Tuning a minibinder against a bacterial DUF3037 protein

A single tyrosine sits among the strands of this binding site, with histidine, threonine and small hydrophobic side chains for company. The target is a bacterial DUF3037 domain-containing protein, and the minibinder has 67 residues. All structures are predicted, and each effect comes from comparing modelled interfaces, with nothing measured.

Target sequence: MAELFEYALVRVVPRVERGECMNVGVLLWCQGAGYLELRCLLDGDRLAALDPFLDLGAVRTHLDALHKVCVGGPAAGAAGVMSPGERFRWLTAPRSTVVQTSPVHTGVTADPAAELDHLVDVLVDRQRPPGGTAG

Starting binder: GALSPSERRFRRNMRRLKEFLRELAKRDPDLAITVIVDEDGRPYITNPKNKPKVHREIREFIRRYFQ

Structure prediction before any mutation:
Amino acid sequence: MAELFEYALVRVVPRVERGECMNVGVLLWCQGAGYLELRCLLDGDRLAALDPFLDLGAVRTHLDALHKVCVGGPAAGAAGVMSPGERFRWLTAPRSTVVQTSPVHTGVTADPAAELDHLVDVLVDRQRPPGGTAG
Amino acid sequence: GALSPSERRFRRNMRRLKEFLRELAKRDPDLAITVIVDEDGRPYITNPKNKPKVHREIREFIRRYFQ
Repeated sequence: MAELFEYALVRVVPRVERGECMNVGVLLWCQGAGYLELRCLLDGDRLAALDPFLDLGAVRTHLDALHKVCVGGPAAGAAGVMSPGERFRWLTAPRSTVVQTSPVHTGVTADPAAELDHLVDVLVDRQRPPGGTAG
Repeated sequence: GALSPSERRFRRNMRRLKEFLRELAKRDPDLAITVIVDEDGRPYITNPKNKPKVHREIREFIRRYFQ
């Protein structure tokens, strides 16, 4: 059954004043399926080329924290008691941090997990050409 | 802080768009559509499918509410 979903890209912005960023993941929310997931794909070599002074360890720590908020519960700290929809809004709030999200986009899908994989393949994974052979 | 008038209008129009997409999903259980919101808050369909009537309905909705 097709359901509304919302998503945002997760971006590393090494220096906000430079306006440069790299997509490193997708965060997707589908209320009808109770589906809130973050999928990340970090390319350390590309991130180092973007900014050789970027602290990749800090980026990974930040992404781990975002993933814990998606899962919810005690590991998510204060956000862990929020509903999944509230956590999505919290995760996608505008910020000027090194890890931040794109604006929220929307769509319709019959399979939110497959849609998340597709969005990562098309928008994050640079080794998958547009219109690739994935079945 | 409190939302500005333009932020409230954007949220209202996005709510309308999402409601519209939900209605389209009820009509077509295999519908797969992605709508991207650009930097100016304007939505665009990014993955055209073989459903030209649905595609046209969404574009018309966007034209109406998102100048």

At the start, the binder's first helix rests on target Leu4, while its first strand pairs with the target strand running from His105 to Val108 and reaches target Tyr7. Each round mutates the best design so far and is compared with it. Residues belong to the binder unless marked as the target's.

1. Problem: What follows from proline 29 to valine and alanine 32 to phenylalanine in the loop after the first helix, plus valine 35 to serine in the first strand? Solution: A large predicted loss. Pro29 and Val35 originally make backbone hydrogen bonds with target Ala2 and Thr106, respectively, but the variant has no reliable placement. Serine favors strands less than valine, which may loosen the pairing.

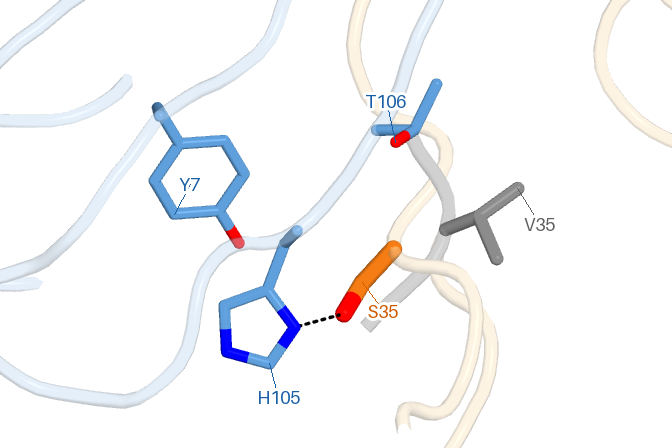
Valine 35 to serine near target Tyr7, His105 and Thr106, with the old side chain gray, the new one orange and target residues blue. Here and below, any dashes link polar atoms that lie close in one sampled model; the text follows the consensus of the predictions, so the two can differ.

2. Problem: How does the starting design take leucine 21 to isoleucine, alanine 32 to valine and isoleucine 33 to phenylalanine? Solution: Computed binding goes down sharply. Before the change, helical Leu21 rests on target Leu4 and the Ile33 backbone bonds to target Val108; afterwards the docking is uncertain. Isoleucine branches close to the backbone and may suit the helix less well, though any of the three could be responsible.

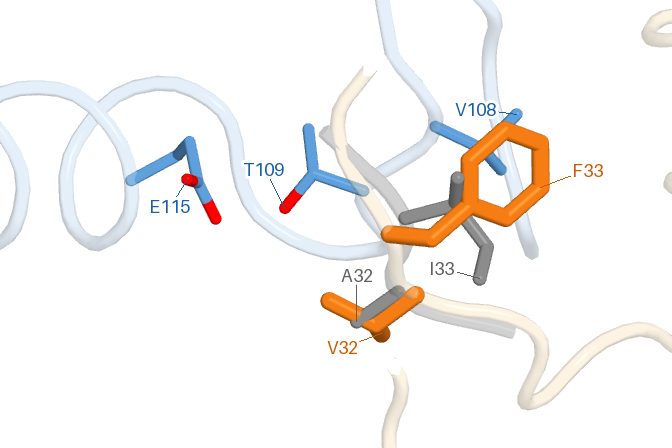
Isoleucine 33 to phenylalanine and alanine 32 to valine beside target Val108, Thr109 and Glu115.

3. Problem: What about alanine 25 to glutamate in the first helix, with valine 35 to proline and valine 37 to methionine in the strand? Solution: The predicted effect is strongly negative. Ala25 fits against target Ala2 and Val108, an awkward place for a charge, and the Val37 backbone bonds to target His105. No dependable complex emerges. Proline lacks an amide hydrogen and probably disrupts the pairing with target Thr106.

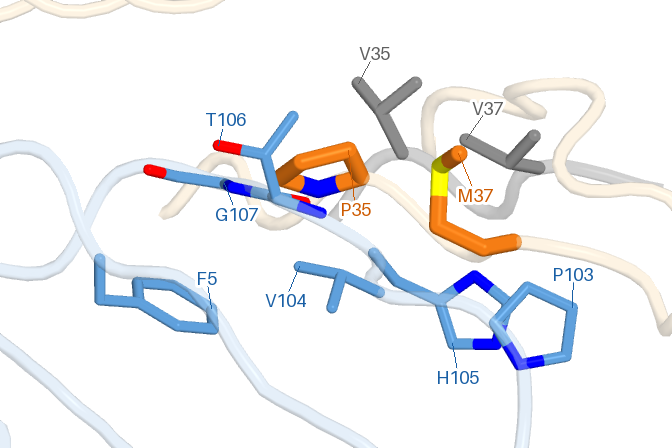
Valine 37 to methionine and valine 35 to proline, overlaid on the earlier design near target Val104, His105 and Thr106.

4. Problem: What comes of arginine 22 to proline in the helix, with leucine 31 to isoleucine and alanine 32 to methionine in the loop? Solution: The set is expected to hurt badly. Arg22 lies on target Leu4 and Leu31 on target Val108 in the starting design, whereas the variant's position is unresolved. Proline may kink the helix that carries these contacts toward the target.

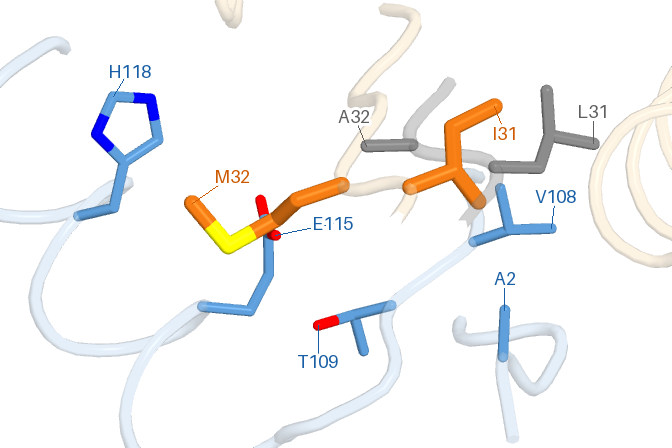
Leucine 31 to isoleucine and alanine 32 to methionine near target Ala2, Val108 and Thr109.

5. Problem: What happens with alanine 32 to serine, isoleucine 36 to tryptophan in the strand, and proline 48 to isoleucine in a later loop? Solution: Computed binding goes up, and this becomes the best design so far. Ser32 brushes target Glu115 as well as Val108, Trp36 keeps the contact with target His105, and position 48 stays clear of the target. Elsewhere, Leu17 gains target Thr106, Leu21 gains target Val108, and Thr34 hydrogen-bonds to target Glu115. Tryptophan's broad ring plausibly suits the histidine, but no mutation is tested alone.

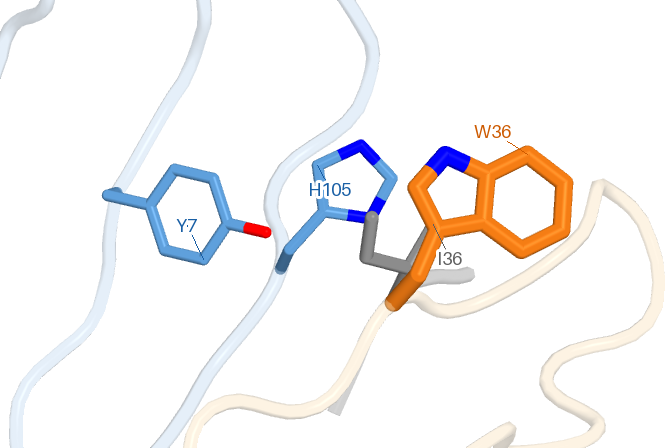
Isoleucine 36 to tryptophan beside target Tyr7 and His105.

6. Problem: How do leucine 17 to methionine, leucine 21 to glutamate and alanine 25 to phenylalanine affect the first helix? Solution: They are expected to reduce affinity greatly. The original three form a nonpolar face over target Ala2, Leu4, Thr106 and Val108, and the variant cannot be placed with confidence. Burying a charge at 21 and fitting a ring into alanine's space are both plausible costs.

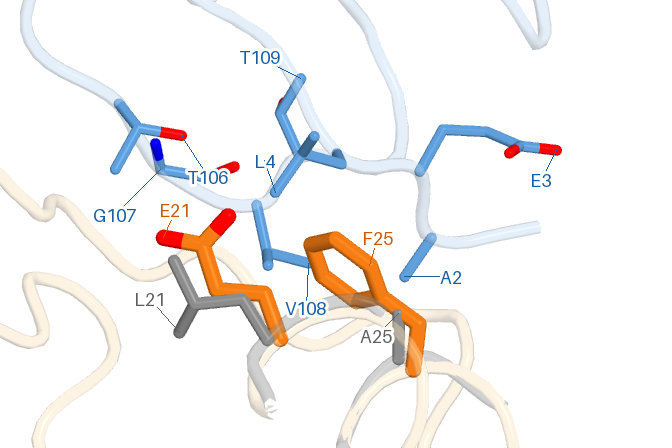
Leucine 21 to glutamate and alanine 25 to phenylalanine, overlaid on the earlier design near target Ala2, Leu4 and Val108.

7. Problem: Where do arginine 22 to phenylalanine, proline 29 to isoleucine and leucine 31 to valine lead? Solution: To a steep predicted loss. These helix and loop positions touch target Leu4, Ala2 and Val108, respectively, but the new contacts are unknown because the docking is unreliable. Proline's rigidity may shape the loop, and valine may be too short to replace leucine.

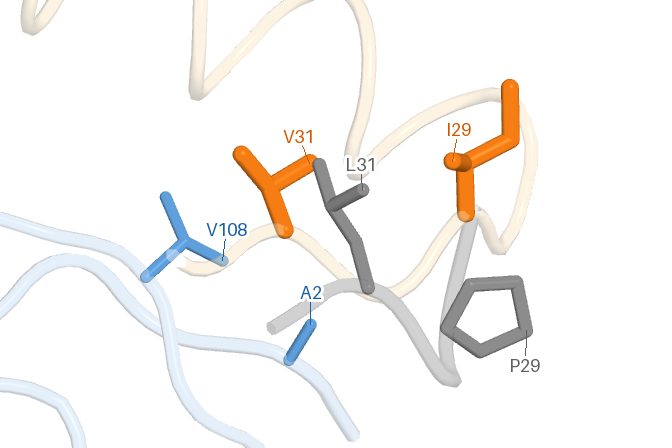
Leucine 31 to valine and proline 29 to isoleucine, overlaid on the earlier design near target Ala2 and Val108.

8. Problem: What is the effect of asparagine 47 to serine in the second strand, with valine 54 to alanine and histidine 55 to isoleucine in the second helix? Solution: Computed binding is essentially unchanged, so the round 5 design stays. Position 47 only grazes target His118 with either side chain, and the other two make no lasting contact, which fits their small effect.

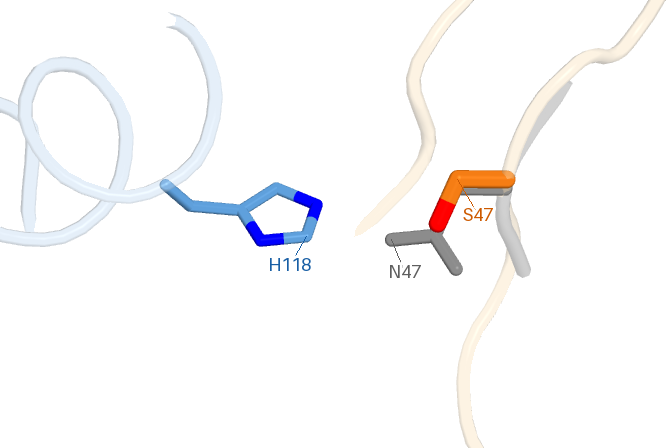
Asparagine 47 to serine near target His118.

9. Problem: How does the binder respond to methionine 14 to glutamine and arginine 22 to glutamine in the first helix, plus aspartate 28 to proline just beyond it? Solution: The predicted effect is heavily negative. Met14 leans on target Thr106, Arg22 on target Leu4, and Asp28 skims target Ala2; the variant finds no convincing arrangement. Glutamine offers less nonpolar surface for packing, and proline may distort the helix exit.

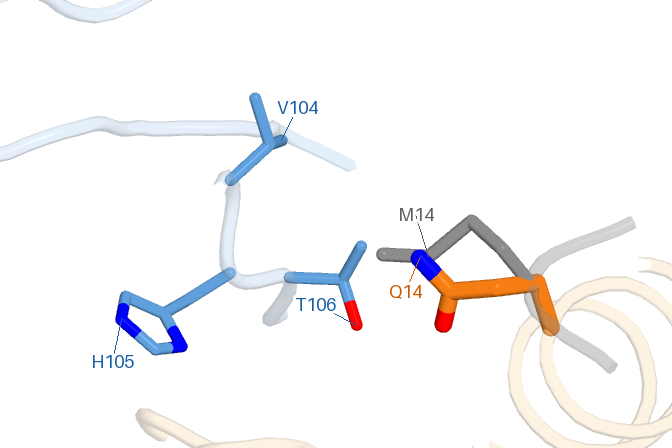
Methionine 14 to glutamine near target Val104, His105 and Thr106.

10. Problem: What if the first strand receives isoleucine 33 to threonine, threonine 34 to leucine and valine 35 to histidine? Solution: Computed binding falls a long way. The binder docks differently, and all three positions lose their hold, including backbone bonds to target Val108 and Thr106 and the Thr34 contacts with target Tyr7 and Glu115. Even backbone pairing seems to depend on side chains that seat the strand.

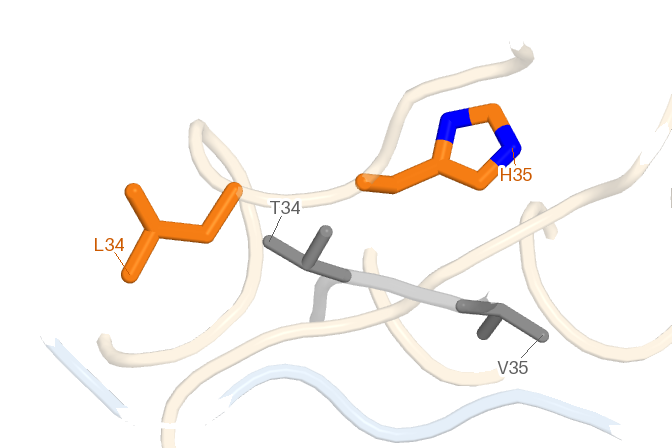
Threonine 34 to leucine and valine 35 to histidine, with the two binders superimposed and no target residue drawn.

11. Problem: What results from lysine 18 to aspartate and arginine 22 to threonine in the helix, with valine 37 to asparagine in the strand? Solution: A major loss is predicted. Asp18 removes a positive charge near target Arg89 and hydrogen-bonds to target Thr106, but gives up the salt bridge to target Glu6. Thr22 scarcely reaches target Leu4, and Ala25 leaves target Val108. New hydrogen bonds from Asn37 to target His105 and from Val35 to target Tyr7 apparently cannot compensate.

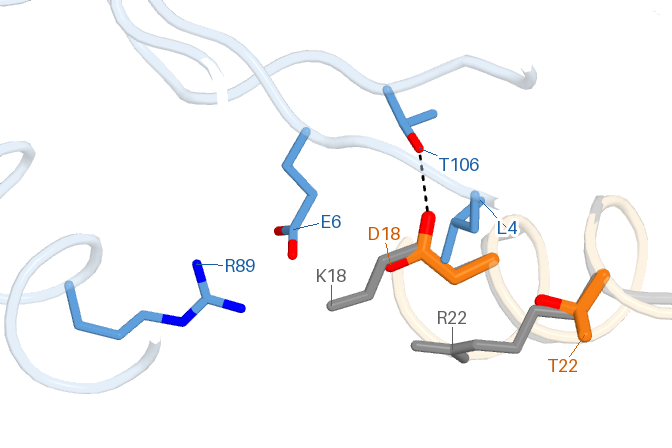
Lysine 18 to aspartate and arginine 22 to threonine near target Leu4, Glu6, Arg89 and Thr106.

12. Problem: How do alanine 25 to glutamine, aspartate 28 to isoleucine and leucine 31 to aspartate play out where helix meets loop? Solution: They are expected to hurt severely. Ala25 and Leu31 both cover target Val108 beforehand, and no trustworthy docking remains. Polar replacements are probably poor partners for that valine's methyl groups.

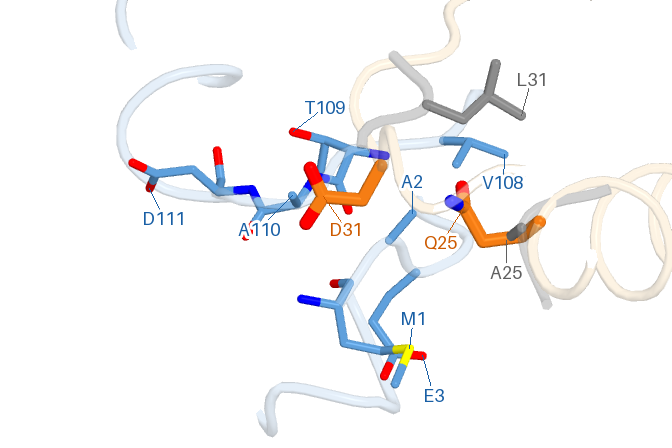
Alanine 25 to glutamine and leucine 31 to aspartate, overlaid on the earlier design near target Ala2, Val108 and Thr109.

13. Problem: What do leucine 21 to phenylalanine, leucine 31 to phenylalanine and threonine 34 to glutamine do across helix, loop and strand? Solution: Computed binding drops steeply. Both leucines touch target Val108, and Thr34 sits against target Tyr7. The variant's placement is doubtful, so crowding by three larger side chains is only a likely explanation.

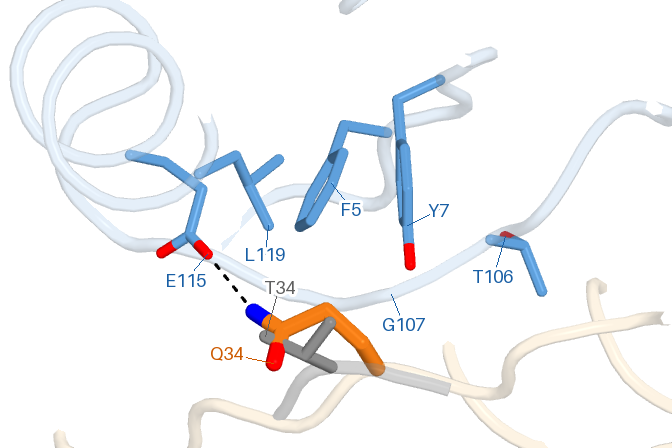
Threonine 34 to glutamine near target Tyr7, Glu115 and Leu119.

14. Problem: And leucine 21 to methionine, arginine 22 to tryptophan and valine 35 to alanine? Solution: The predicted loss is large. The two helix residues share target Leu4, and Val35 lies against target Thr106, but the variant settles nowhere with confidence. All three replacements are hydrophobic, which suggests that shape matters here too.

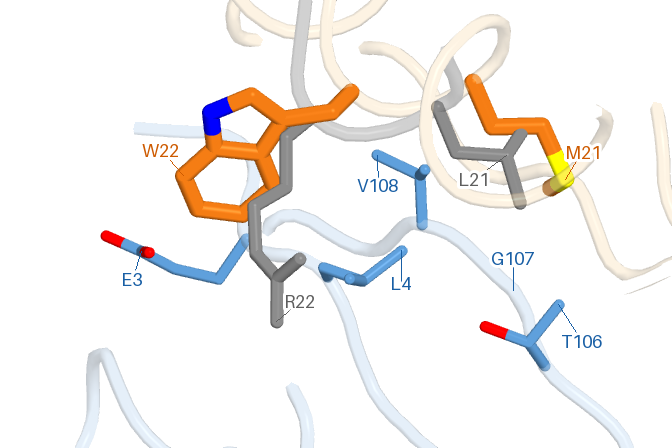
Leucine 21 to methionine and arginine 22 to tryptophan near target Leu4, Thr106 and Val108.

15. Problem: What is the outcome of methionine 14 to glutamate, isoleucine 33 to phenylalanine and tryptophan 36 to asparagine? Solution: They are expected to reduce affinity substantially. Phe33 keeps its backbone bond and adds packing on target Val108, and Asn47 gains a hydrogen bond to target His118. However, Glu14 and Leu17 lose target Thr106, Asn36 abandons target His105, Ala25 loses target Val108, and Thr34 no longer bonds to target Glu115. The lost packing probably outweighs the additions.

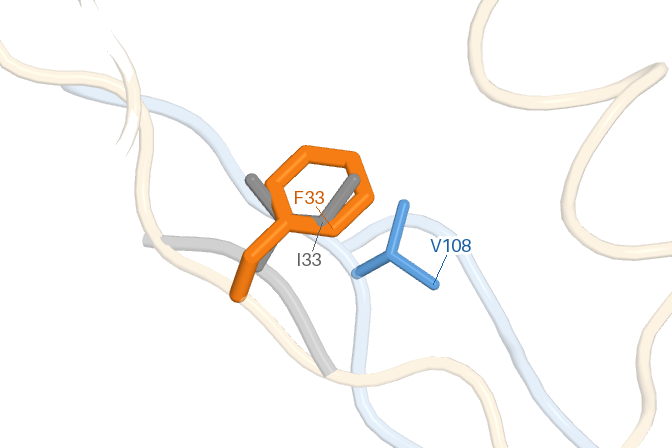
Isoleucine 33 to phenylalanine beside target Val108.

16. Problem: What happens when threonine 34 to alanine joins asparagine 47 to serine and histidine 55 to isoleucine? Solution: A clear predicted gain makes this the best design so far. Ala34 keeps target Tyr7 and trades the bond to target Glu115 for packing on target Leu119. Ser47 lightly touches the target's helix, Ile55 stays away, and Ser32 now hydrogen-bonds to target Thr109. Leu21 gains target Gly107 while leaving Val108, and Val35 stops packing on target Thr106. The mutations at 47 and 55 also appear in the neutral round 8, which points to Ala34, perhaps allowing a closer fit, although that round also alters position 54.

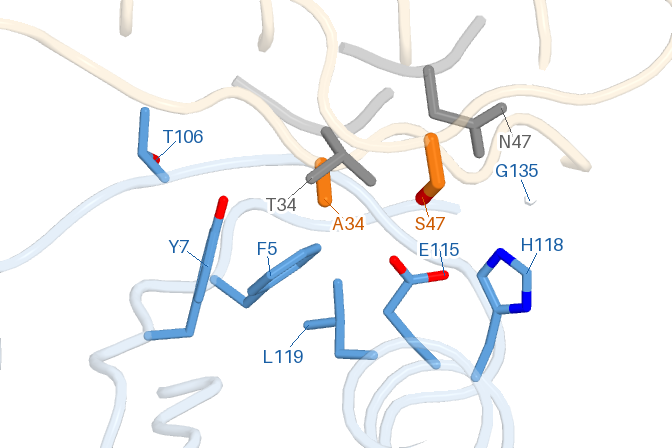
Threonine 34 to alanine and asparagine 47 to serine near target Tyr7, Glu115, His118 and Leu119.

17. Problem: How does this design handle phenylalanine 20 to leucine and phenylalanine 61 to leucine, one in each helix, with aspartate 30 to glutamate in the loop? Solution: Computed binding goes down. Neither helix position holds the target, and position 30 still just brushes target Ala110. Met14 gains target Thr106 and Ser32 bonds to target Glu115, so the contacts do not explain the loss. Smaller side chains might weaken the binder's own core.

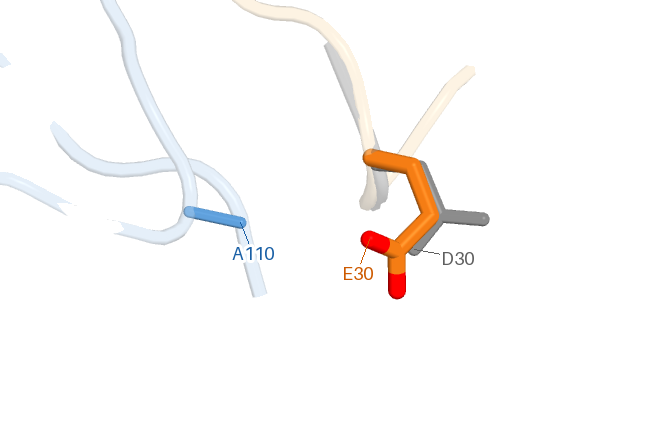
Aspartate 30 to glutamate near target Ala110.

18. Problem: What about leucine 21 to isoleucine and aspartate 30 to glutamate, with lysine 49 to phenylalanine after the second strand? Solution: The predicted effect is strongly negative. Ile21 adds target Thr106 and Val108 to its contacts, Phe49 reaches target His118, and Glu30 remains marginal. Met14 replaces Leu17 on target Thr106. The extra contacts leave the loss unexplained, though isoleucine at 21 also features in round 2 and may fit the helix poorly.

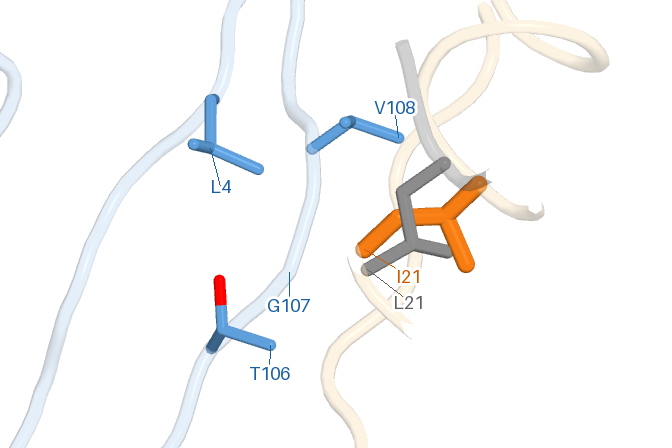
Leucine 21 to isoleucine near target Leu4, Thr106, Gly107 and Val108.

19. Problem: What follows from lysine 18 to histidine, serine 32 to threonine and valine 37 to glutamine? Solution: Computed binding goes down markedly. His18 packs on target Leu4 and Thr106 but loses the salt bridge to target Glu6, as in round 11. Gln37 keeps the backbone bond to target His105. Thr32 retains target Thr109 and presses on target Glu115, while Ala34 loses target Leu119, hinting that the added methyl shifts the strand.

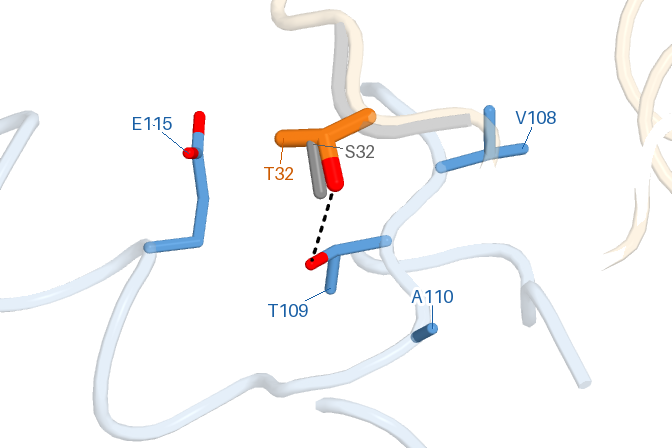
Serine 32 to threonine near target Val108, Thr109 and Glu115.

The best design overall comes from round 16 and carries its three mutations plus the three from round 5. Its interface is confidently modelled, and its predicted binding is far better than the start's.

Final binder: GALSPSERRFRRNMRRLKEFLRELAKRDPDLSIAVWVDEDGRPYITSIKNKPKVIREIREFIRRYFQ

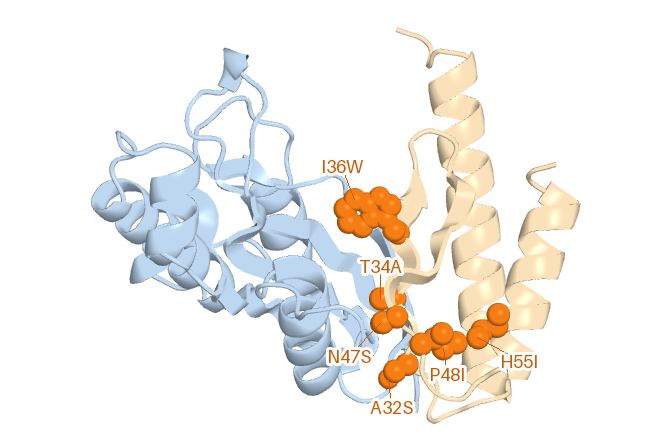
The whole final complex, with the target pale blue, the binder pale orange and side chains that differ from the start as orange spheres.

The predictions favor a binder whose strand, from Ile33 to Val37, makes backbone hydrogen bonds to target Val108, Thr106, His105 and Tyr7. Along it they prefer alanine at 34 against target Tyr7 and Leu119, valines at 35 and 37, and tryptophan at 36 against target Leu9 and His105. Thr46 adds a hydrogen bond to target Tyr7 and rests on target Leu123.

They also favor a nonpolar helix face of Leu17, Leu21 and Ala25, with Lys18 supplying a positive charge for target Glu6 and Arg22 retained. In the loop, Pro29 bonds to target Ala2, Leu31 covers target Val108, and a small, polar Ser32 meets target Thr109. The changes to avoid, bearing in mind that all come in groups, are charges on the nonpolar face, proline within the helix or paired strand, larger side chains at 25, 32 or 34, and loss of the salt bridge.